User: A tryptophan sits just ahead of two closely spaced cysteines in my target, a thioredoxin domain protein from Saccharospirillaceae. What does a 90-residue minibinder need to suit the surface around it?

The target is: MHKQLTVWLFSVILAGLSFADVQEGDAFPAFKIPTLDGKVLDTAQLTGRVLYVDFWASWCTTCKESFPILSELNTELQGTNVFFLGINTDEDVALANKFLLKTPVNFLNVSDRTQKIVEFFQPKGFPTAYIVGKDGIVHTVKAGFAGKAKTKALLLELAAQ

The starting binder is: NLKAMMLIARVKDALFGVIAEFKVAYQAGRSKEELLRIVDRYEKKLKEAEATHRRMVKNGELSDDDEGEIRFWLRQLRHAVKSFRELANA

Modelled complex:
């Protein structure tokens, strides 16, 4: 017990939570995180929805290419149970805001400026998407953008379940 | 930029390497000394990568995007090494 400051890291490593490397078949973790527009998202409020969760950074050139397409998908899937979420990993939020001024999107973005969320998920590169089914289980982990048609088909399939 | 891509690959290999190797050793109940030997090997890789990064910055070899990516992966590796050292010493 005298290791209380590191108990969370011990518990997470032993239970597979810290540096967990979130994979297909894992439960999507619940967390509270600030939005880029100054509010707080509690991801537990997204329970029961199909999620498209995109990890990105301002230095990610291919994220610039996928973002307009993700906005098109978000628009086309309005009225479904699909929710799009961007997780920005920049330590400097001004870099994220500058990126979004040049490449605006119509879906919610949150700030992982401490990088504790990306450290827990351990994506192998950016962009990486975690597609979560209505049961809260990660269905797909996709490094890079899989393309509009394939992504739309999967999200609609999961939403119809 | 090939030099940036090579440094990023080295740093990512070290990062995912130390996470995997330390977890296995820790779960197996290896001694403090064994855990610290793992951390020390990866700390040397971190310092070498940091030195390479500093030389590339000094030589003007990095775009802003390459610099941002290198800094991101170095921070992840640095934090992993620090965290595992603290855990091994606890």
């Amino acid at each position: 017990m005298h290791k209380q400051l590191t108990v969370w890291l011990f518990s997470v490593i032993l239970a597979g939570l810290s540096f967990a490397d979130v994979q297909e078949g894992d439960a999507f973790p619940a967390f509270k995180i600030p939005t880029l527009d100054g509010k707080v998202l509690d991801t537990a409020q997204l329970t029961g929805r199909v999620l498209y969760v995109d990890f990105w950074a301002s230095w990610c050139t291919t994220c610039k290419e996928s973002f307009p397409i993700l906005s098109e998908l978000n628009t086309e899937l309005q009225g479904t149970n699909v929710f799009f979420l961007g997780i920005n990993t920049d330590e400097d939020v001004a870099l994220a805001n500058k990126f979004l001024l040049k490449t605006p999107v119509n879906f919610l973005n949150v700030s992982d400026r401490t990088q504790k969320i990306v450290e827990f998920f351990q994506p192998k590169g950016f962009p990486t998407a975690y597609i979560v089914g209505k049961d809260g289980i990660v269905h797909t982990v996709k490094a890079g953008f899989a393309g509009k048609a394939k992504t739309k088909a999967l999200l609609l399939e999961l939403a119809a379940q | 930029n090939l030099k940036a891509m090579m440094l990023i690959a080295r740093v990512k290999d070290a990062l995912f390497g130390v996470i995997a190797e330390f977890k296995v050793a820790y779960q197996a109940g290896r001694s403090k000394e064994e855990l610290l030997r793992i951390v020390d090997r990866y700390e040397k890789k971190l310092k070498e990568a940091e030195a390479t990064h500093r030389r590339m910055v000094k030589n003007g070899e990095l775009s802003d995007d390459d610099e941002g990516e290198i800094r991101f992966w170095l921070r992840q590796l640095r934090h992993a090494v620090k965290s595992f050292r603290e855990l091994a010493n606890a």

Expert: That tryptophan is W59. Binder helix 3 runs past it toward target Q115 and E119, while helix 1 meets target K124 and F19. All structures and outcomes here come from computation, and none from measurement. Each mutant is made from the incumbent, the best design so far, and compared with it.

User: Binder K23 in helix 1 hydrogen-bonds to the backbone of target F19. What does K to F at position 23 do?

Expert: Predicted affinity is far lower, and no reliable pose emerges. Phenylalanine has no side-chain donor for that bond, which may explain the loss.

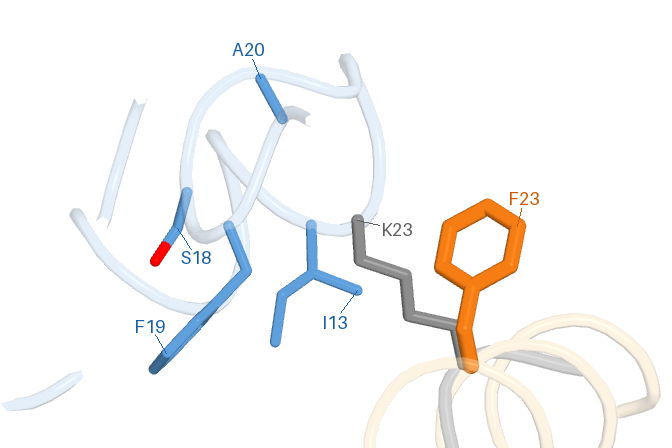
K to F at position 23 is overlaid on the earlier pose, with the old side chain gray, the new one orange, and target residues including S18, F19 and A20 blue. In every panel, a dashed line is a polar contact in that particular model; the text goes by what most predictions agree on, which may be fewer bonds.

User: Binder W73 in helix 3 lies against target K124 and G125. How about W to M at position 73?

Expert: It underperforms badly in silico, leaving the binder's placement uncertain. A broad, flat ring probably covers this loop in a way flexible methionine cannot.

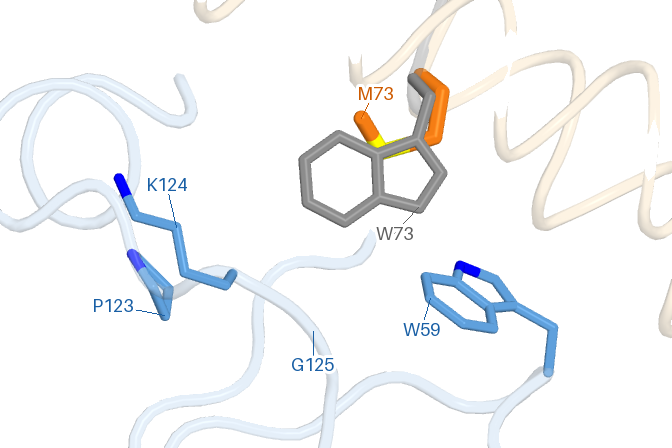
W to M at position 73 is overlaid on the earlier pose beside target K124 and G125.

User: And K to R at position 32, in helix 2, where the lysine has no consistent target contact?

Expert: Predicted affinity is about the same. Arginine keeps the charge and likewise finds no lasting partner, so the start remains the incumbent.

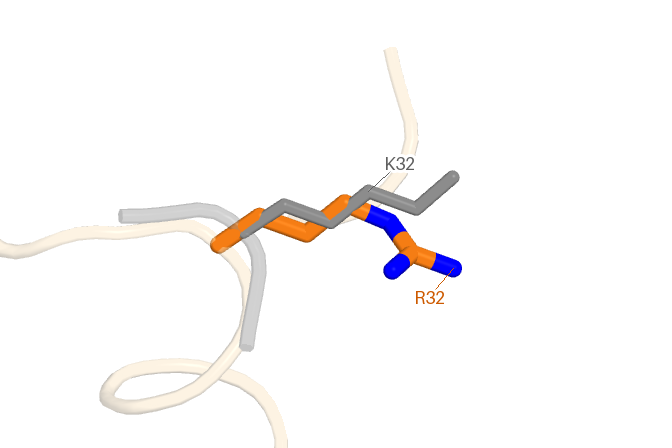
K to R at position 32 is shown with no target residue near enough to draw.

User: Binder K12 in helix 1 hydrogen-bonds to the backbone of target K124. What follows from K to D at position 12?

Expert: The change is computed to be strongly unfavorable, with no dependable pose. Aspartate is short and negative, and presumably cannot replace lysine as a donor to a backbone carbonyl.

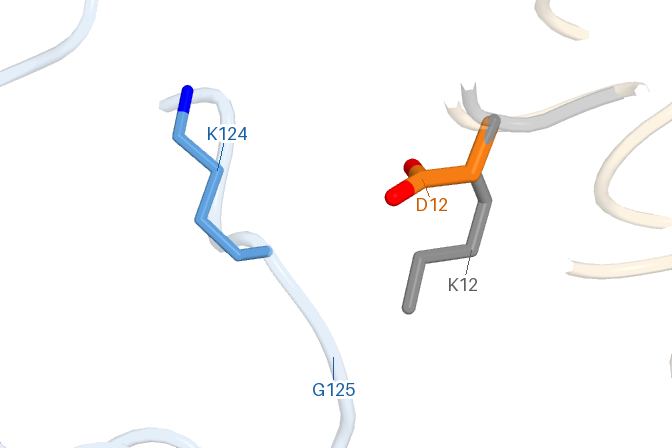
K to D at position 12 is overlaid on the earlier pose near target K124 and G125.

User: Binder F72 in helix 3 nestles among target W59, Q115, V118 and F126. What about F to V at position 72?

Expert: Predicted affinity is much lower, and the complex has no trustworthy arrangement. Valine is hydrophobic too, but likely too small to fill the space between those residues.

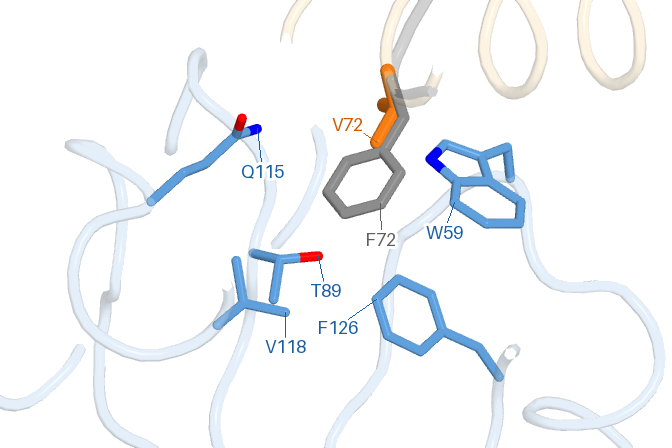
F to V at position 72 is overlaid on the earlier pose among target W59, Q115, V118 and F126.

User: One turn away, binder E69 rests against target W59. How does E to L at position 69 fare?

Expert: It underperforms by a wide margin in silico and cannot be placed with confidence. The contact alone doesn't explain this, since leucine can also lie against an aromatic ring.

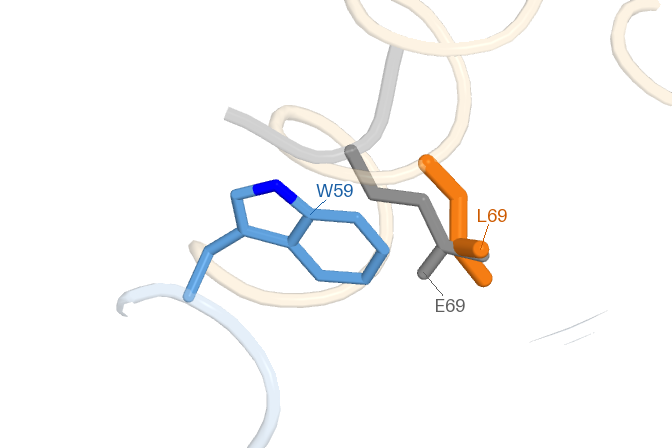
E to L at position 69 appears beside target W59.

User: Binder Y26 in helix 1 touches target L14. What happens with Y to F at position 26?

Expert: The change is computed to be roughly neutral and is not kept. The binder repositions, with its F26 on target L9 and its I19 gaining target Q122. The hydroxyl seems dispensable.

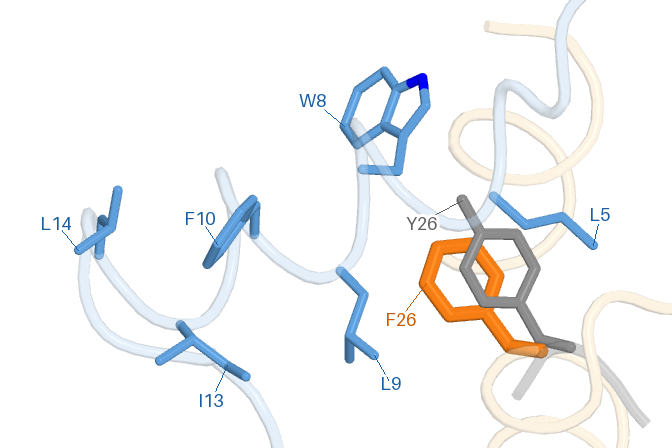
Y to F at position 26 is shown with target residues including L9 and L14.

User: Binder D65 in helix 3 contacts target W59 and forms a salt bridge with target K64. What about D to P at position 65?

Expert: This mutant outperforms the start in silico and becomes the incumbent. Its P65 rests on target T61 in place of the old partners. Proline often suits the beginning of a helix, so its rigidity and the new packing may outweigh the lost salt bridge.

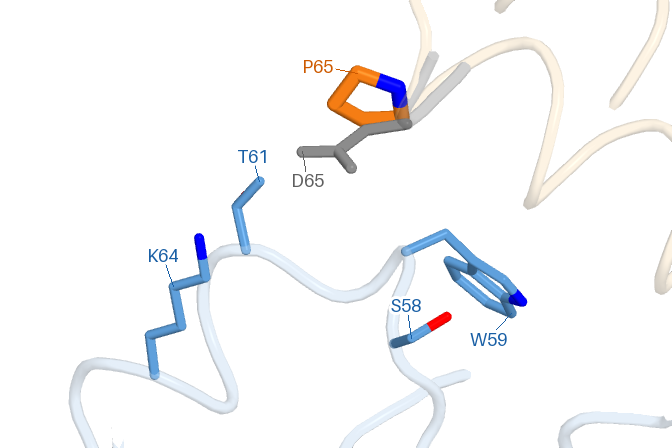
D to P at position 65 appears with target W59, T61 and K64.

User: Returning to binder K12 and its bond to the target K124 backbone, what does K to L at position 12 give?

Expert: Predicted affinity is far lower, without a reliable pose. Both an acidic and a nonpolar replacement fare poorly, which points to the loss of lysine's long, positive hydrogen-bond donor.

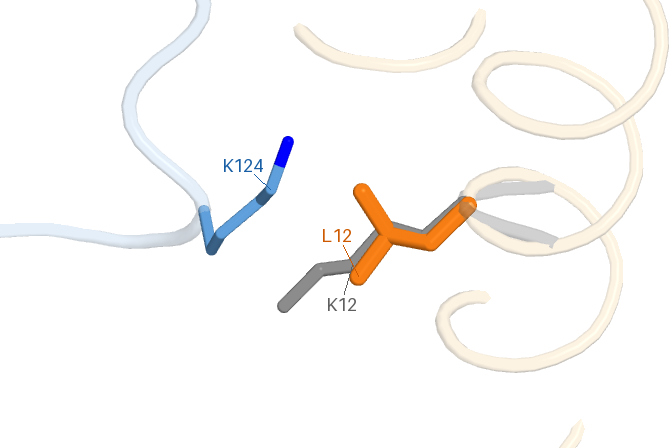
K to L at position 12 is overlaid on the earlier pose beside target K124.

User: Binder I19 in helix 1 leans on the target's F19. How about I to F at position 19?

Expert: It underperforms the incumbent in silico. The pose moves, and the new ring meets target Q122 instead. The added bulk may be hard to fit in the earlier arrangement.

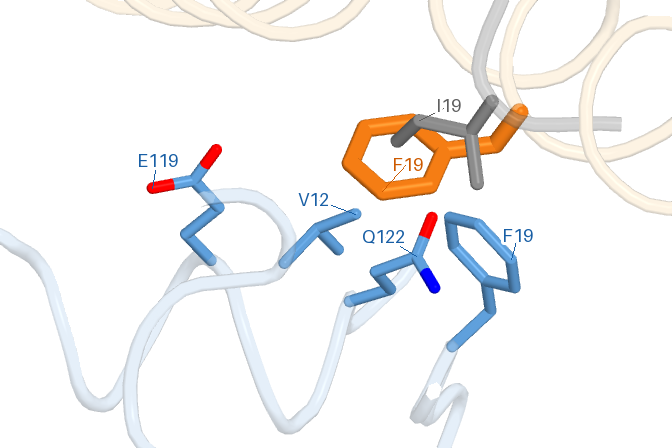
I to F at position 19 is shown with target F19, E119 and Q122.

User: Binder Q76 in helix 3 hydrogen-bonds to target Q115. What comes of Q to T at position 76?

Expert: That is computed to be highly unfavorable. The binder shifts, and its T76 only grazes target F19 and Q122. Threonine is probably too short to keep the bond.

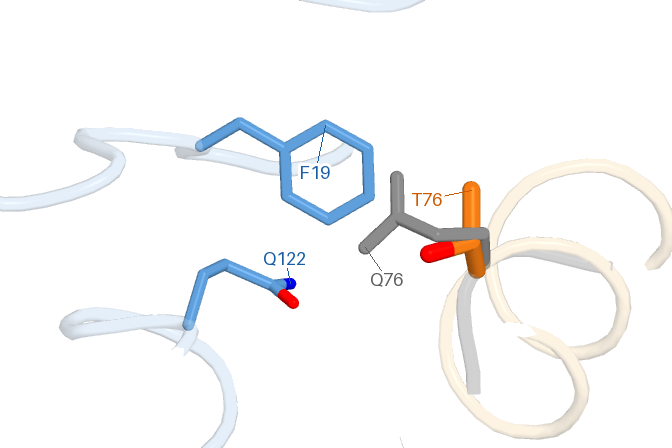
Q to T at position 76 appears near target F19 and Q122, with the old binder overlaid on the new pose.

User: Next to it, binder R75 lies along target E91 and Q115, making a salt bridge with E91. And R to Y at position 75?

Expert: Predicted affinity is much lower, and the pose is unresolved. Tyrosine lacks the positive charge that complements target E91, a likely cause.

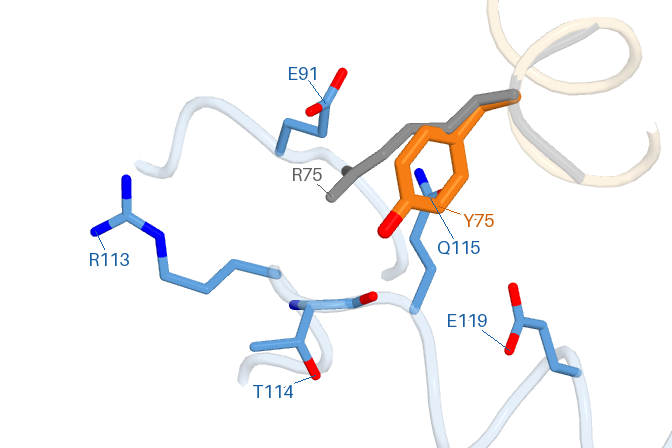
R to Y at position 75 is overlaid on the earlier pose near target E91, T114 and Q115.

User: Binder G68 in helix 3 just brushes target W59. What does G to A at position 68 do?

Expert: In silico, it underperforms severely. The alanine presses against target W59, while binder P65 loses its contact with target T61. Even a methyl group may hold the helix away from this surface.

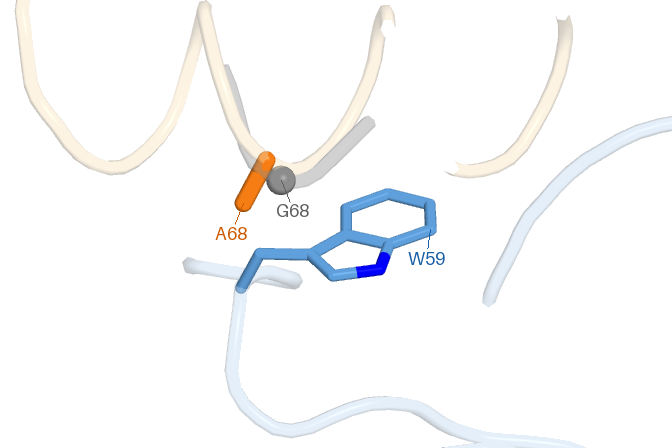
G to A at position 68 appears beside target W59.

User: What about I to S at position 19, where the isoleucine contacts target F19?

Expert: Predicted affinity is essentially unchanged, so isoleucine stays. In a shifted pose, serine skims target Q122, while binder Y26 and L87 pick up target F19. Those contacts may compensate, and the position seems to tolerate shrinking better than growing.

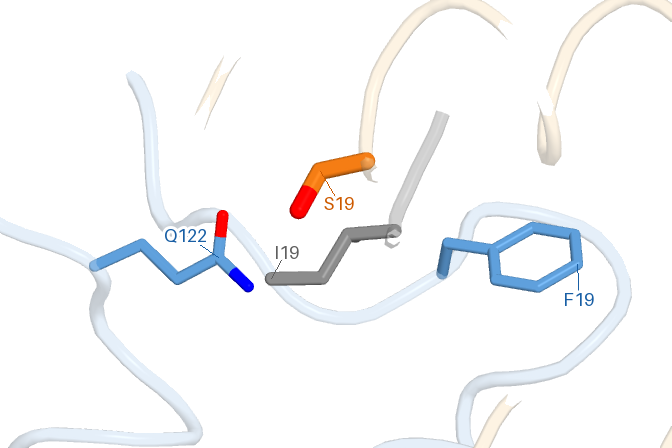
I to S at position 19 is shown with target F19 and Q122.

User: Binder A80 in helix 3 also sits against target F19. How does A to N at position 80 compare?

Expert: It comes out about level in silico and is not carried forward. The binder moves, its N80 hardly reaches target E119, and its F22, Y26 and L87 gather on target F19. This looks like an even trade.

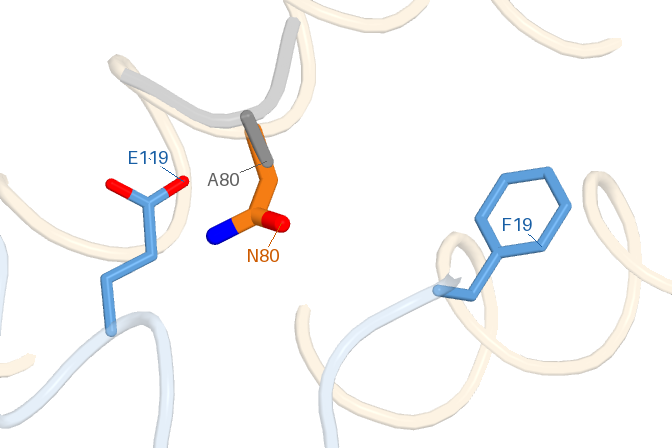
A to N at position 80 appears with target F19 and E119.

User: A turn further along, binder F84 touches target F19 too. What about F to P at position 84?

Expert: The change is computed to be about neutral, and the incumbent stands. Binder P84 and L87 meet target L17, and binder Y26 takes up target F19. Proline usually strains a helix, but the new packing may offset that.

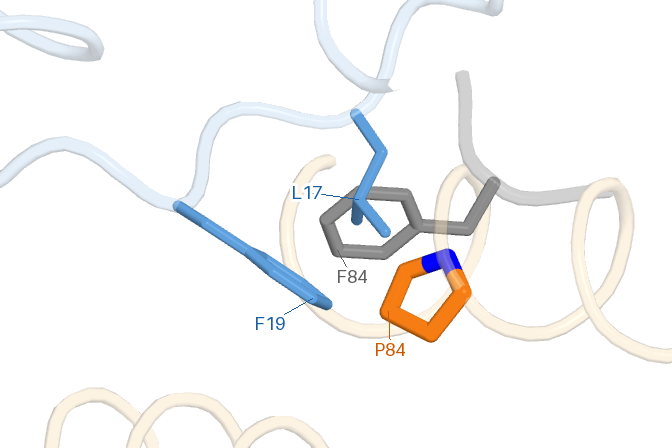
F to P at position 84 is shown with target L17 and F19.

User: And A to R at position 80, replacing the alanine that rests on target F19?

Expert: Predicted affinity is higher, making this mutant the incumbent. In an altered pose, R80 forms a salt bridge with target E119 and hydrogen-bonds to that residue's backbone and to target Q122. Binder F16 gains target Q122, while binder F22 and Y26 settle on target F19. Those two rings also reach F19 in the asparagine mutant without a net gain, so arginine's length and charge are the likelier explanation.

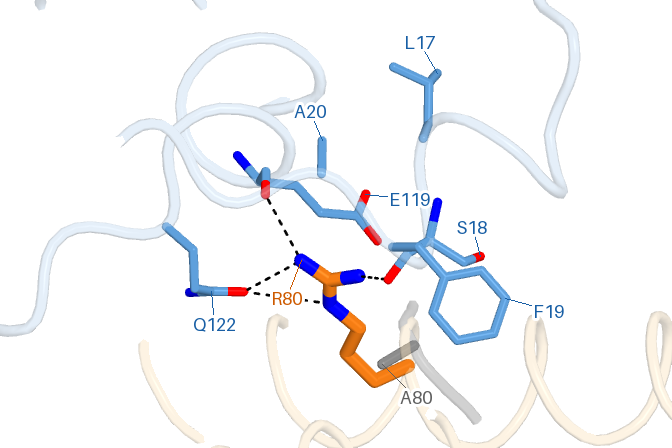
A to R at position 80 appears with target F19, E119 and Q122.

User: Its neighbor, binder H79, has only glancing contact with target E119. What does H to K at position 79 do?

Expert: Predicted affinity stays about where it is, and histidine remains. Lysine lies against target E119, forms a salt bridge with it, and hydrogen-bonds to the backbones of target T114 and Q115. However, binder R75 loses its own bond to the T114 backbone, so the two side chains may be competing.

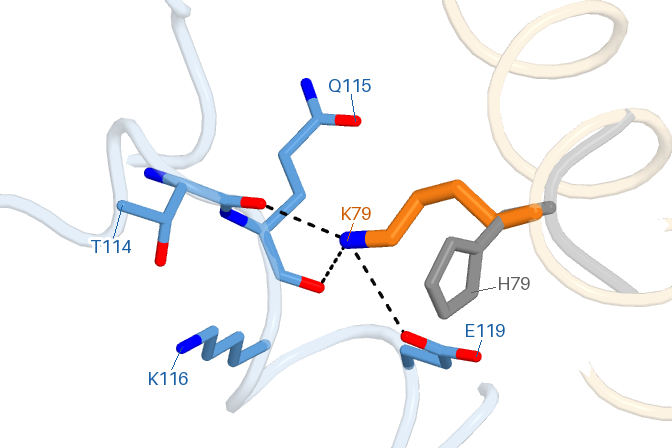
H to K at position 79 is shown with target T114, Q115 and E119.

User: Which design is best overall?

Expert: The one combining D to P at position 65 with A to R at position 80. Its predicted affinity is far higher than the start's, and its interface is modelled with confidence.

Its sequence is: NLKAMMLIARVKDALFGVIAEFKVAYQAGRSKEELLRIVDRYEKKLKEAEATHRRMVKNGELSDPDEGEIRFWLRQLRHRVKSFRELANA

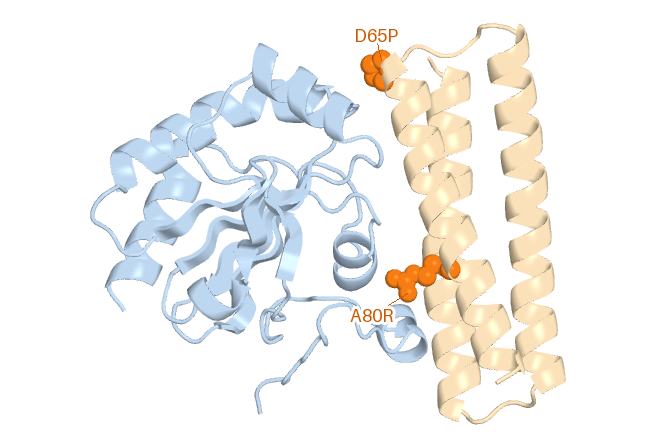
The whole final complex shows the target in pale blue and the binder in pale orange, with the side chains that differ from the start as orange spheres.

User: So what does this target want from a binder?

Expert: The predictions favor large aromatics in the middle of helix 3, with F72 among target W59, V118 and F126, and W73 over target K124 and G125. Near the target's tryptophan, they favor proline at binder position 65, glycine at 68 and glutamate at 69.

They also favor long polar side chains that reach specific partners: binder R75 for target E91, binder Q76 for target Q115, and binder R80 for target E119 and Q122. On helix 1, they favor keeping K12 for the target K124 backbone and K23 beside target F19.

The changes to avoid, by these predictions, are shrinking the central aromatics, replacing those polar residues with shorter or hydrophobic ones, and adding bulk at binder position 68 or 19. Binder positions 26, 32, 79 and 84 tolerate the one replacement tried at each, and several arrangements around target F19 fare similarly. Extra contacts alone do not ensure higher predicted affinity, especially when they displace existing ones.